# Varying an antibody against a dinitrogenase iron-molybdenum cofactor protein

The antibody Fv described here covered a patch of loop and helix on a dinitrogenase iron-molybdenum cofactor protein from Methanomicrobiales. The loop offered acidic side chains, a phenylalanine and a run of small residues, while the helices mixed nonpolar surface with polar and charged groups. All structures and outcomes below were predicted by computation, and none was measured.

Target sequence: MMVCVTSKGPGPDDLAEERFGRSPYFLFRDTEGGEWSSVANEFADAAGGVGPRAAQVLIDRGARVLITGNVGGNALAVIQAAGIEIYMYRESGTAGDAFQKFTAGQLKKFA

Starting antibody: VH: QVQLQESGPGLVKPSETLSLTCTVSGFSPATSVVHWVRQAPGKGLEWLGVIYFAGITYYNTPFTSRLTISVDTSKNQFSLKLSSVTAADTAVYYCAREFWHALDHWGQGTLVTVSS VL: EIVLTQSPDFQSVTPKEKVTITCRASQSVESLLHWYQQKPDQSPKLLIKHISTLQSGIPSRFSGSGSGTDFTLTINSLEAEDAATYYCQQSANLPLTFGQGTKLEIK

Co-folded model of the target and the binder:
């Protein structure tokens, strides 16, 4: 399944980002294997619609899971309506570390 | 095949509410982003607002008190209501789908004339 | 609000000539600048998305270029059916905004 991780940089060795809507990058990796890919968030500093537009990037990329630290109310509504599951990563570590913890079943699902 | 089609009354009296529907096919309204844009006769394009998944809406500033955009996914329909209309609201009204941040499919448009 | 200013407002052109239309944004729109063609009594049609990506089904005589705040739509070897009004549009910020339009007329 396709997993998105919010990140401060374009690679899995960059630090994870706690913010969803204003995350500088969205990283994507399939749990079945393959390479990481990244999308720069062109809306990170935008006026208006930041959360829903960030969520649309996930939907367009076919993400089934989001790993992030925090999700704002409007973004949350969009993500849940799309059937995307959210897992919380609120500790120091890389985007790759967050993905590894998810695959190991070590992340708490957002209620 | 993606299609959008606007419909509604062509004539609306001043101070009343303009009410339009946009019927869609070839994509799911439940997971789609639809914009409304209008064009006064002989004028340019004016963005009115957008509806995101879960019914999250954003409206252009001049319209925030008068405009309601909604979706009925069971009917494959988006709706626009603009209250307290004047002659300045006479325009062709379009619905358009956003895909990859561009408006890639537009309806044919429907002319609404505000007149006594 | 991001203002898009097109130039020229109007141009009368002989078939087969090259046409250039410019769009200037009041602040950077990144890559989120798109071009639409609107023929008389028709809805707008997406020509080019993300500065330079040609929409499926659009003839290769259309191209886009630019970056940041300055963008250009080019029509190489204009055809009679290209008589229309052309709009640039940004999706970097809400509200979405359009240029004022450029009307092309064939001599």
């Amino acid at each position: 399944m396709m997993v998105c991780v919010t990140s401060k940089g374009p690679g899995p060795d960059d630090l994870a980002e706690e913010r969803f809507g204003r995350s500088p990058y969205f990283l994507f990796r399939d749990t079945e294997g393959g390479e990481w890919s990244s999308v720069a968030n062109e809306f990170a500093d935008a006026a208006g619609g930041v959360g829903p537009r960030a969520a649309q990037v996930l939907i367009d990329r076919g993400a089934r899971v989001l790993i992030t630290g925090n999700v704002g109310g409007n973004a949350l509504a969009v993500i849940q309506a799309a059937g995307i599951e959210i897992y919380m990563y609120r500790e120091s570590g890389t985007a790759g570390d967050a993905f590894q913890k998810f695959t190991a079943g070590q992340l708490k699902k957002f209620a | 095949q993606v299609q959008l089609q606007e419909s509604g009354p062509g004539l609306v009296k001043p101070s009343e509410t303009l009410s339009l529907t946009c019927t869609v096919s070839g994509f799911s309204p439940a997971t789609s982003v639809v914009h409304w844009v209008r064009q006064a006769p002989g004028k340019g394009l004016e963005w009115l607002g957008v509806i995101y998944f879960a019914g999250i809406t954003y409206y252009n500033t001049p319209f925030t008190s008068r405009l309601t955009i909604s979706v009925d996914t069971s009917k494959n329909q988006f709706s626009l209501k603009l209250s307290s209309v004047t002659a300045a609201d006479t325009a062709v009204y379009y619905c358009a789908r956003e895909f990859w941040h561009a408006l890639d499919h537009w309806g044919q448009g429907t002319l609404v004339t505000v007149s006594s | 609000e991001i203002v898009l200013t097109q130039s020229p407002d109007f141009q009368s052109v002989t078939p087969k000539e090259k046409v250039t239309i410019t769009c200037r944004a009041s602040q950077s729109v990144e890559s989120l600048l798109h071009w639409y063609q609107q023929k008389p009594d028709q809805s707008p049609k997406l020509l080019i998305k993300h500065i330079s990506t040609l929409q499926s089904g659009i003839p290769s005589r259309f191209s886009g270029s630019g970056s940041g705040t300055d963008f250009t739509l080019t029509i190489n070897s204009l055809e009679a059916e290209d008589a229309a009004t052309y709009y640039c549009q940004q999706s970097a910020n809400l509200p979405l905004t359009f240029g004022q339009g450029t009307k092309l007329e064939i001599k």

Numbering runs sequentially along each chain, without an antibody scheme. Antibody residues are labelled heavy-chain or light-chain, and all other numbered residues belong to the target. Each change was made on the working design, meaning the best so far, and judged against it.

Design 1. Heavy-chain W100N put asparagine in place of a CDR-H3 tryptophan that lay against the target's Asp60 and Arg61. The change was predicted to leave the antibody neither more nor less potent at binding, and tryptophan stayed. The variant could not be placed reliably on the target, so its contacts could not explain why losing so large a ring was tolerated.

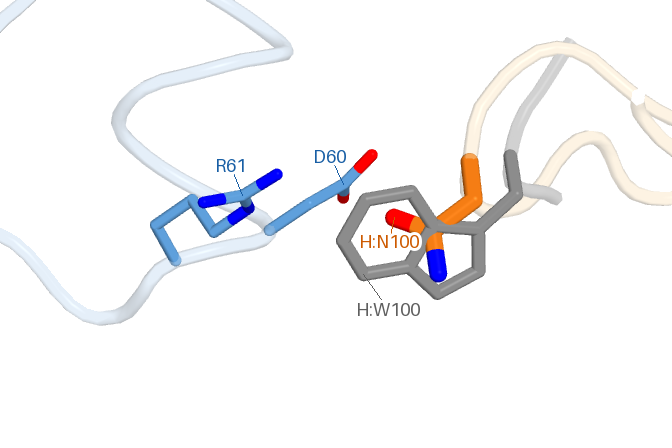
Heavy-chain W100N beside Asp60 and Arg61, with the old side chain in gray, the new one in orange and target residues in blue. Each close-up shows one of several predicted models, with close polar atoms joined by dashes; only those that persist from model to model count as bonds in the text.

Design 2. Light-chain E30K reversed the charge of a CDR-L1 glutamate that sat near the target's Glu42, also negative. Predicted binding improved, and this became the working design. The lysine rested against Glu42, hydrogen-bonded to its backbone and formed a salt bridge with Asp45, while heavy-chain Phe53 gained contact with Gln56. Turning repulsion into attraction at this acidic loop probably accounted for the gain.

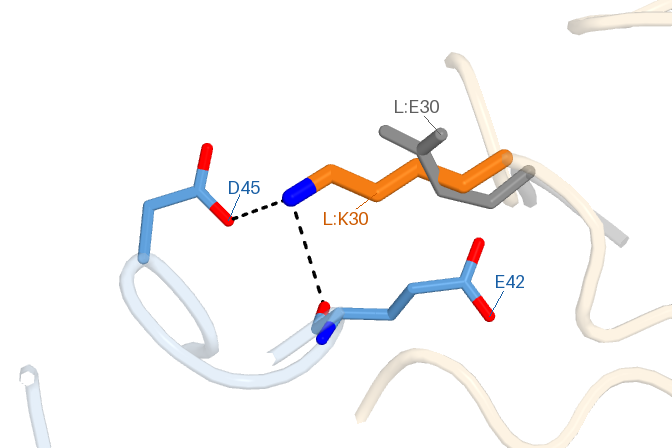
Light-chain E30K with the target's Glu42 and Asp45.

Design 3. Heavy-chain V33H introduced histidine where a CDR-H1 valine leaned on Gln56. The variant was dropped, as it was expected to bind worse. Histidine kept that contact and added a hydrogen bond, but heavy-chain Phe53 lost Gln56 and met Ala81. The larger ring may have disturbed its neighbours more than the new bond could repay.

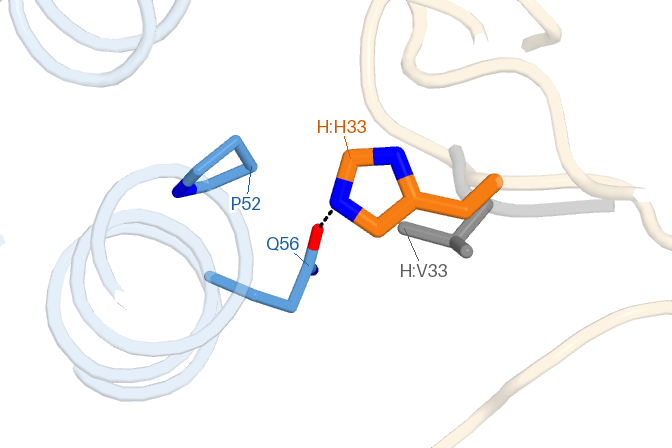
Heavy-chain V33H near the target's Pro52 and Gln56.

Design 4. Light-chain N93I swapped isoleucine for a CDR-L3 asparagine that hydrogen-bonded to the backbone of Ala47. This rendered the antibody a weaker binder in the prediction, so asparagine remained. Isoleucine only grazed Arg53, and the hydrogen bond from heavy-chain Tyr58 to Asn74 also disappeared. A hydrocarbon side chain cannot hydrogen-bond to a loop's backbone, which likely contributed to the loss.

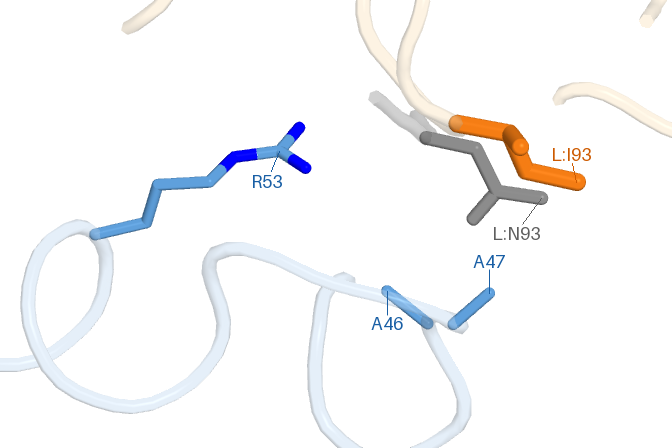
Light-chain N93I with the target's Ala46, Ala47 and Arg53.

Design 5. Heavy-chain Y58F removed the hydroxyl from a CDR-H2 tyrosine that covered Gly49 and Pro52 and hydrogen-bonded to Asn74. Computed binding was essentially unchanged, and tyrosine was retained. Phenylalanine still covered Gly49 and Pro52, suggesting that the hydroxyl was dispensable. Elsewhere, heavy-chain Phe53 traded its contacts for Ala81, and the backbone of heavy-chain Thr31 bonded to Gln56, so some compensation was possible.

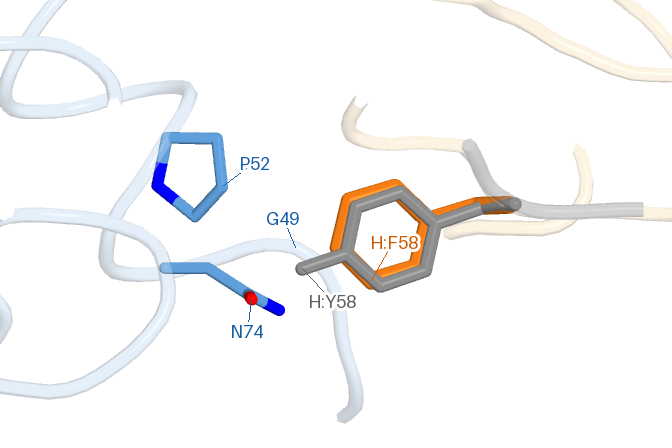
Heavy-chain Y58F beside the target's Gly49, Pro52 and Asn74.

Design 6. Light-chain L32S shortened to serine a CDR-L1 leucine that nestled against Glu42 and Phe43. The variant brought no predicted gain or loss and was set aside. Serine hydrogen-bonded to Glu42, while light-chain Ser31 lost its backbone bond to that residue. The new polar contact may have roughly balanced what was given up.

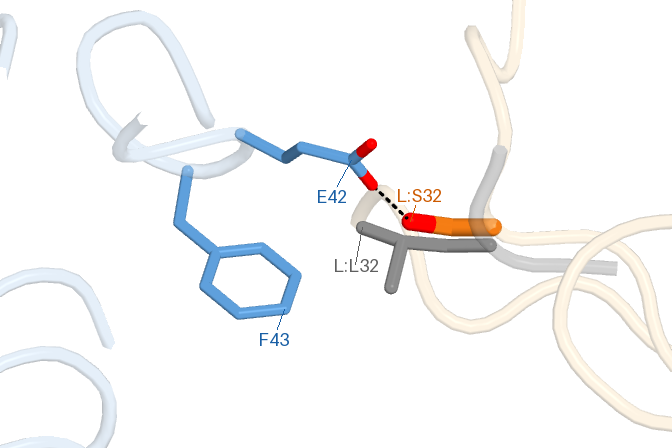
Light-chain L32S with the target's Glu42 and Phe43.

Design 7. Heavy-chain A54G took the methyl group from a CDR-H2 alanine that touched Ala77. The change left the modelled antibody about as potent a binder as before, and alanine stayed. Glycine made only a glancing contact with Ala81, so the methyl group's packing against this helix was probably worth little.

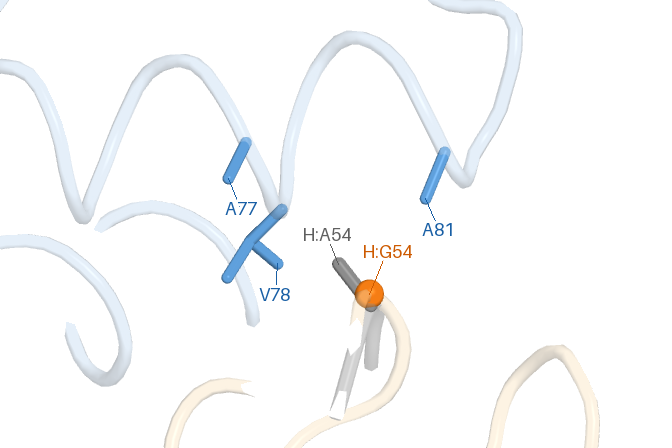
Heavy-chain A54G near the target's Ala77, Val78 and Ala81.

Design 8. Heavy-chain Y52V substituted valine for a CDR-H2 tyrosine that lay across Pro52 and Arg53. Predicted binding fell sharply, and the change was discarded. No dependable bound arrangement emerged for the variant. An aromatic ring offers a broad face to proline and arginine, and a short, branched valine plausibly could not span the same surface.

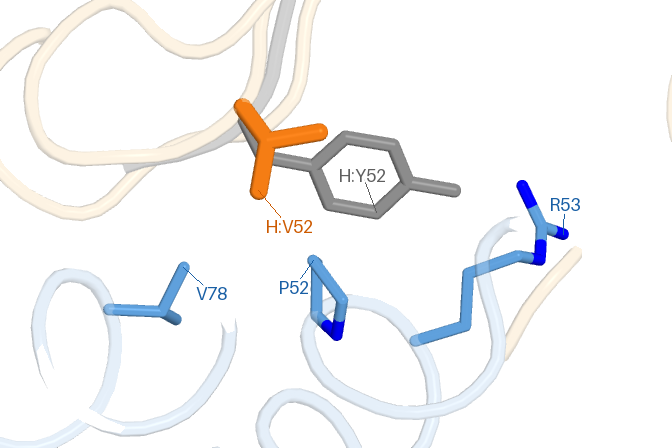
Heavy-chain Y52V with the target's Pro52, Arg53 and Val78.

Design 9. Light-chain S31R placed arginine at a CDR-L1 serine that hydrogen-bonded to Glu42 through both backbone and side chain. The variant was expected to bind about equally well and was not carried forward. Arginine found no lasting partner on the target, despite the acidic residues nearby. The contacts did not explain why losing the serine's bonds cost so little.

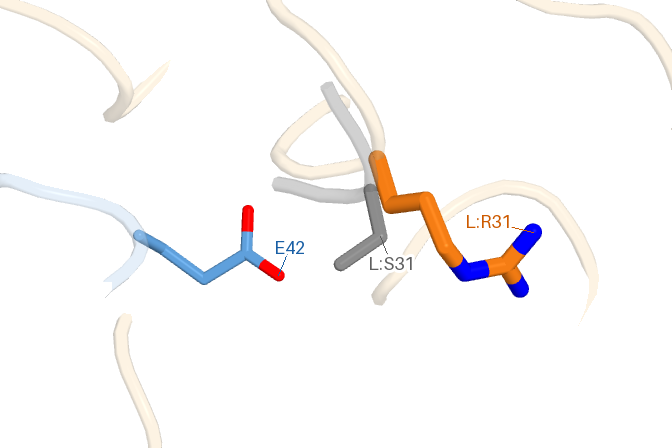
Light-chain S31R beside the target's Glu42.

Design 10. Light-chain L32K exchanged the leucine lying against Glu42 and Phe43 for lysine. This made the antibody less potent in predicted binding, so leucine was kept. Lysine preserved both contacts and added a salt bridge with Glu42, but that glutamate lost its packing with light-chain Lys30 and its bond to the backbone of light-chain Ser31. Since serine had been tolerated here, a second long, positive side chain may have competed with the lysine already present.

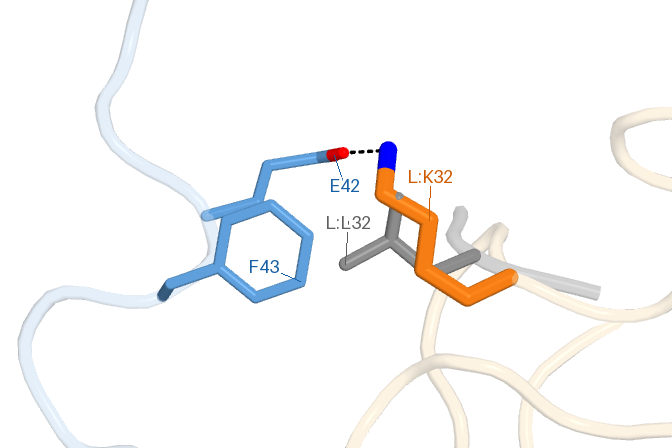
Light-chain L32K with the target's Glu42 and Phe43.

Design 11. Light-chain A92G put glycine at a CDR-L3 alanine whose backbone hydrogen-bonded to Arg53. Modelled binding held about level, and the working design stood. Glycine merely brushed Phe43, Ala46 and Arg53, while light-chain Asn93 settled against Ala46. That neighbouring contact perhaps offset the missing bond.

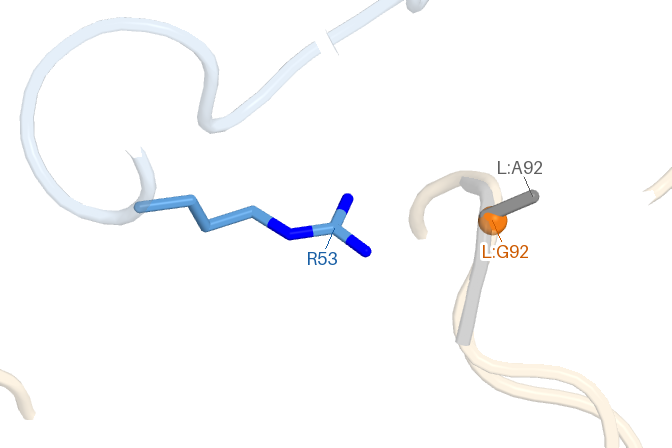
Light-chain A92G near the target's Arg53.

Design 12. Heavy-chain I56R replaced a CDR-H2 isoleucine resting on Asn74 with arginine. The variant was dropped, with binding predicted to be far worse. Its position on the target was too uncertain for new contacts to be read. A long, charged side chain was probably hard to accommodate near the nonpolar Pro52, Ala77 and Val78.

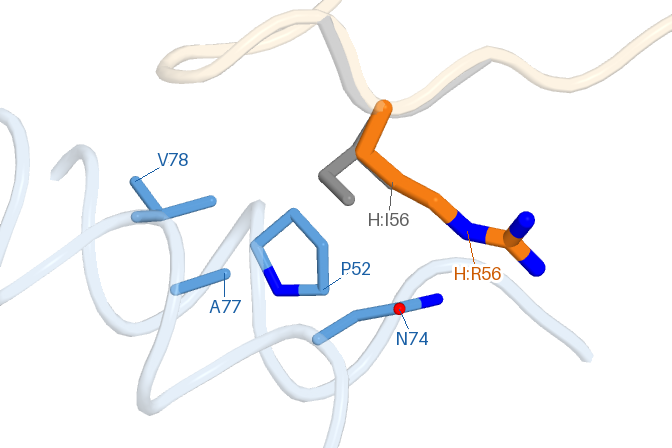
Heavy-chain I56R, with the variant laid onto the earlier design's pose, beside the target's Pro52, Asn74, Ala77 and Val78.

Design 13. Heavy-chain Y58N brought asparagine to the site of the tyrosine that covered Gly49 and Pro52 and bonded to Asn74. The change rendered the antibody a poorer binder by computation and was not kept. Asparagine scarcely reached Gly49. Read alongside the tolerated phenylalanine, this suggested that the aromatic ring was the useful part of the tyrosine.

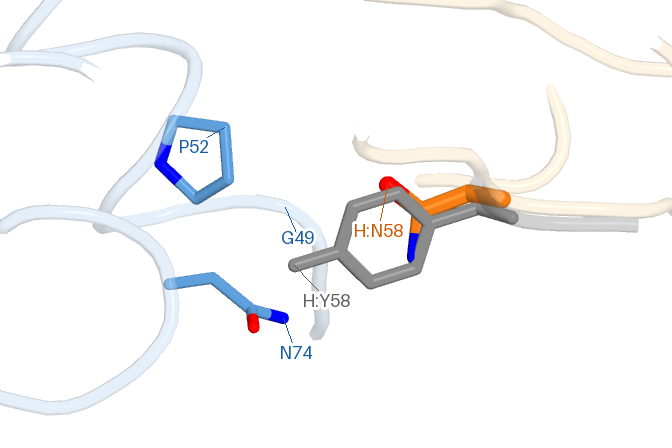
Heavy-chain Y58N with the target's Gly49, Pro52 and Asn74.

Design 14. Heavy-chain F53P installed proline at a CDR-H2 phenylalanine that contacted Gln56, Ile59 and Val78. Predicted binding improved greatly, and this became the working design. Proline touched only Val78, while the backbone of heavy-chain Thr31 gained a hydrogen bond to Gln56. Phenylalanine had switched partners across earlier designs, possibly a sign of an awkward fit. Compact, rigid proline may have relieved crowding or steadied the antibody loop.

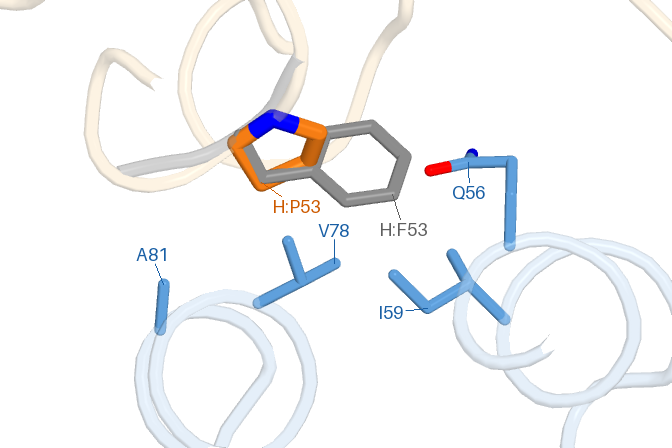
Heavy-chain F53P near the target's Gln56, Ile59, Val78 and Ala81.

Design 15. Heavy-chain H101S exchanged a CDR-H3 histidine that leaned on Phe43 for serine. The variant was a keeper, expected to bind better, and became the working design. Serine only skimmed Phe43 and Asp60, but heavy-chain Trp100 gained a hydrogen bond to the backbone of Asp60, and light-chain Leu94 met Arg53. The smaller residue probably helped by letting other side chains settle.

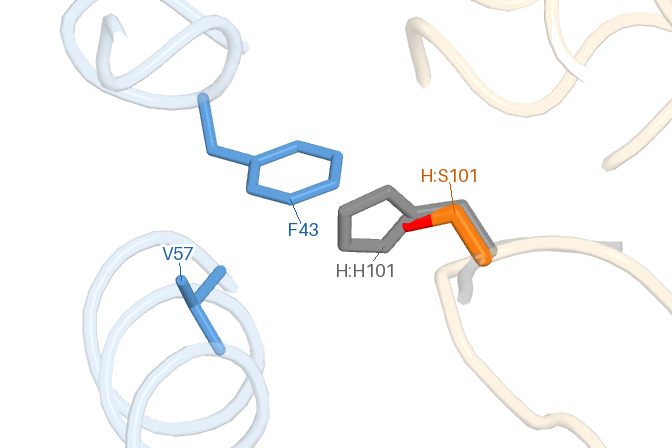
Heavy-chain H101S with the target's Phe43 and Val57.

Design 16. Heavy-chain P53Y put tyrosine in place of the proline that sat against Val78. This rendered the antibody far less potent in modelled binding, and proline stayed. Tyrosine made only faint contact with Ala81, and heavy-chain Thr31 parted from Ala82. New contacts from heavy-chain Tyr58 and light-chain Leu94 did not rescue it. With both aromatic residues well behind proline, this position appeared to favor compactness or a constrained backbone.

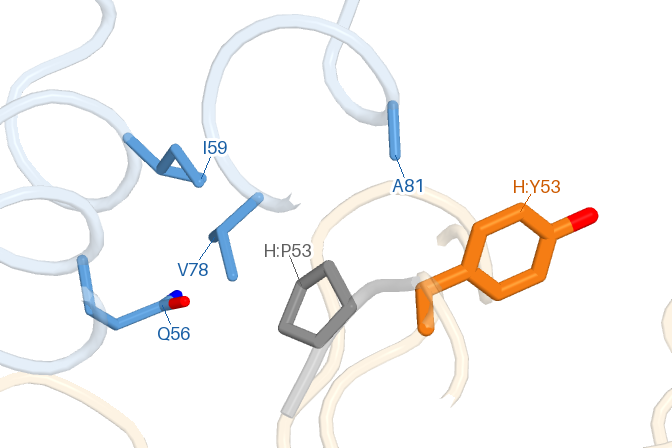
Heavy-chain P53Y beside the target's Gln56, Ile59, Val78 and Ala81.

Design 17. Heavy-chain I56R again replaced the isoleucine on Asn74, now alongside heavy-chain F53P+H101S. Predicted binding was greatly reduced, and isoleucine was retained. Arginine held no stable target contact, the antibody shifted on the target, and light-chain Lys30 lost its bond to the backbone of Glu42. A large loss in both backgrounds suggested that arginine itself fitted this site poorly.

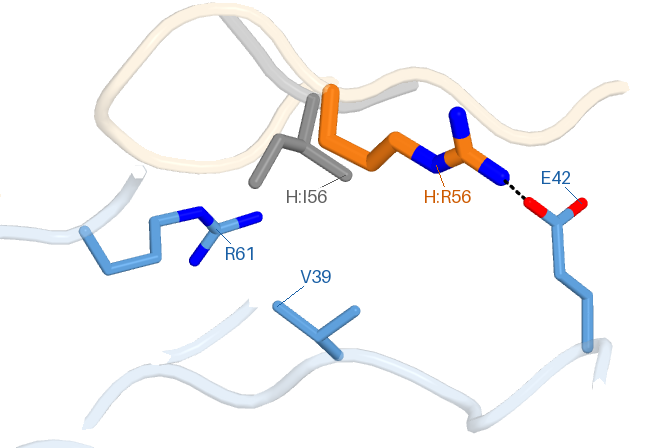
Heavy-chain I56R, with the old antibody laid onto the new pose, and the target's Val39, Glu42 and Arg61.

The best design overall was design 15, which combined light-chain E30K with heavy-chain F53P+H101S. It was predicted to bind far better than the starting antibody, and its interface was modelled with confidence.

Final antibody: VH: QVQLQESGPGLVKPSETLSLTCTVSGFSPATSVVHWVRQAPGKGLEWLGVIYPAGITYYNTPFTSRLTISVDTSKNQFSLKLSSVTAADTAVYYCAREFWSALDHWGQGTLVTVSS VL: EIVLTQSPDFQSVTPKEKVTITCRASQSVKSLLHWYQQKPDQSPKLLIKHISTLQSGIPSRFSGSGSGTDFTLTINSLEAEDAATYYCQQSANLPLTFGQGTKLEIK

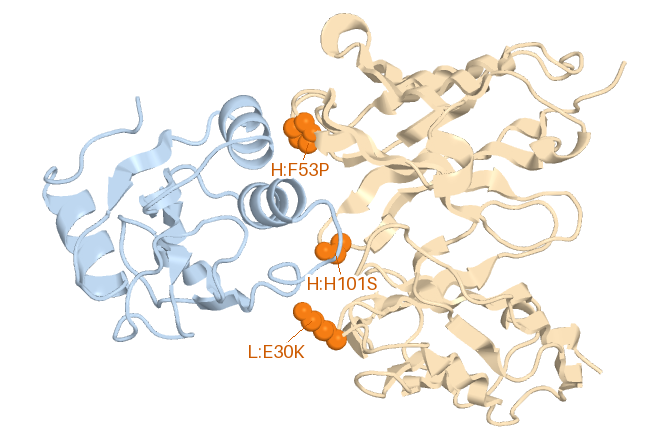
The whole final complex, with the target in pale blue, the antibody in pale orange and the side chains that differ from the start as orange spheres.

At the target's loop, the predictions favored a positive side chain at light-chain position 30, within reach of Glu42 and Asp45, and a hydrogen-bonding one such as light-chain Asn93 for the backbone of Ala47. Further positive charge was not rewarded: arginine at light-chain position 31 added nothing, and lysine at light-chain position 32 lowered predicted binding.

Along the helices, they favored aromatic rings at heavy-chain positions 52 and 58, around the target's Pro52, with nonpolar heavy-chain Val33 against Gln56 and heavy-chain Ile56 against Asn74. Smaller residues did best at heavy-chain position 53, where proline met Val78, and heavy-chain position 101, where serine lay near Phe43.

The predictions argued against removing those favored rings and, in the heavy chain, against an aromatic at position 53, histidine at 33 or arginine at 56. An added hydrogen bond or salt bridge was no assurance of better predicted binding when neighbouring contacts were lost with it.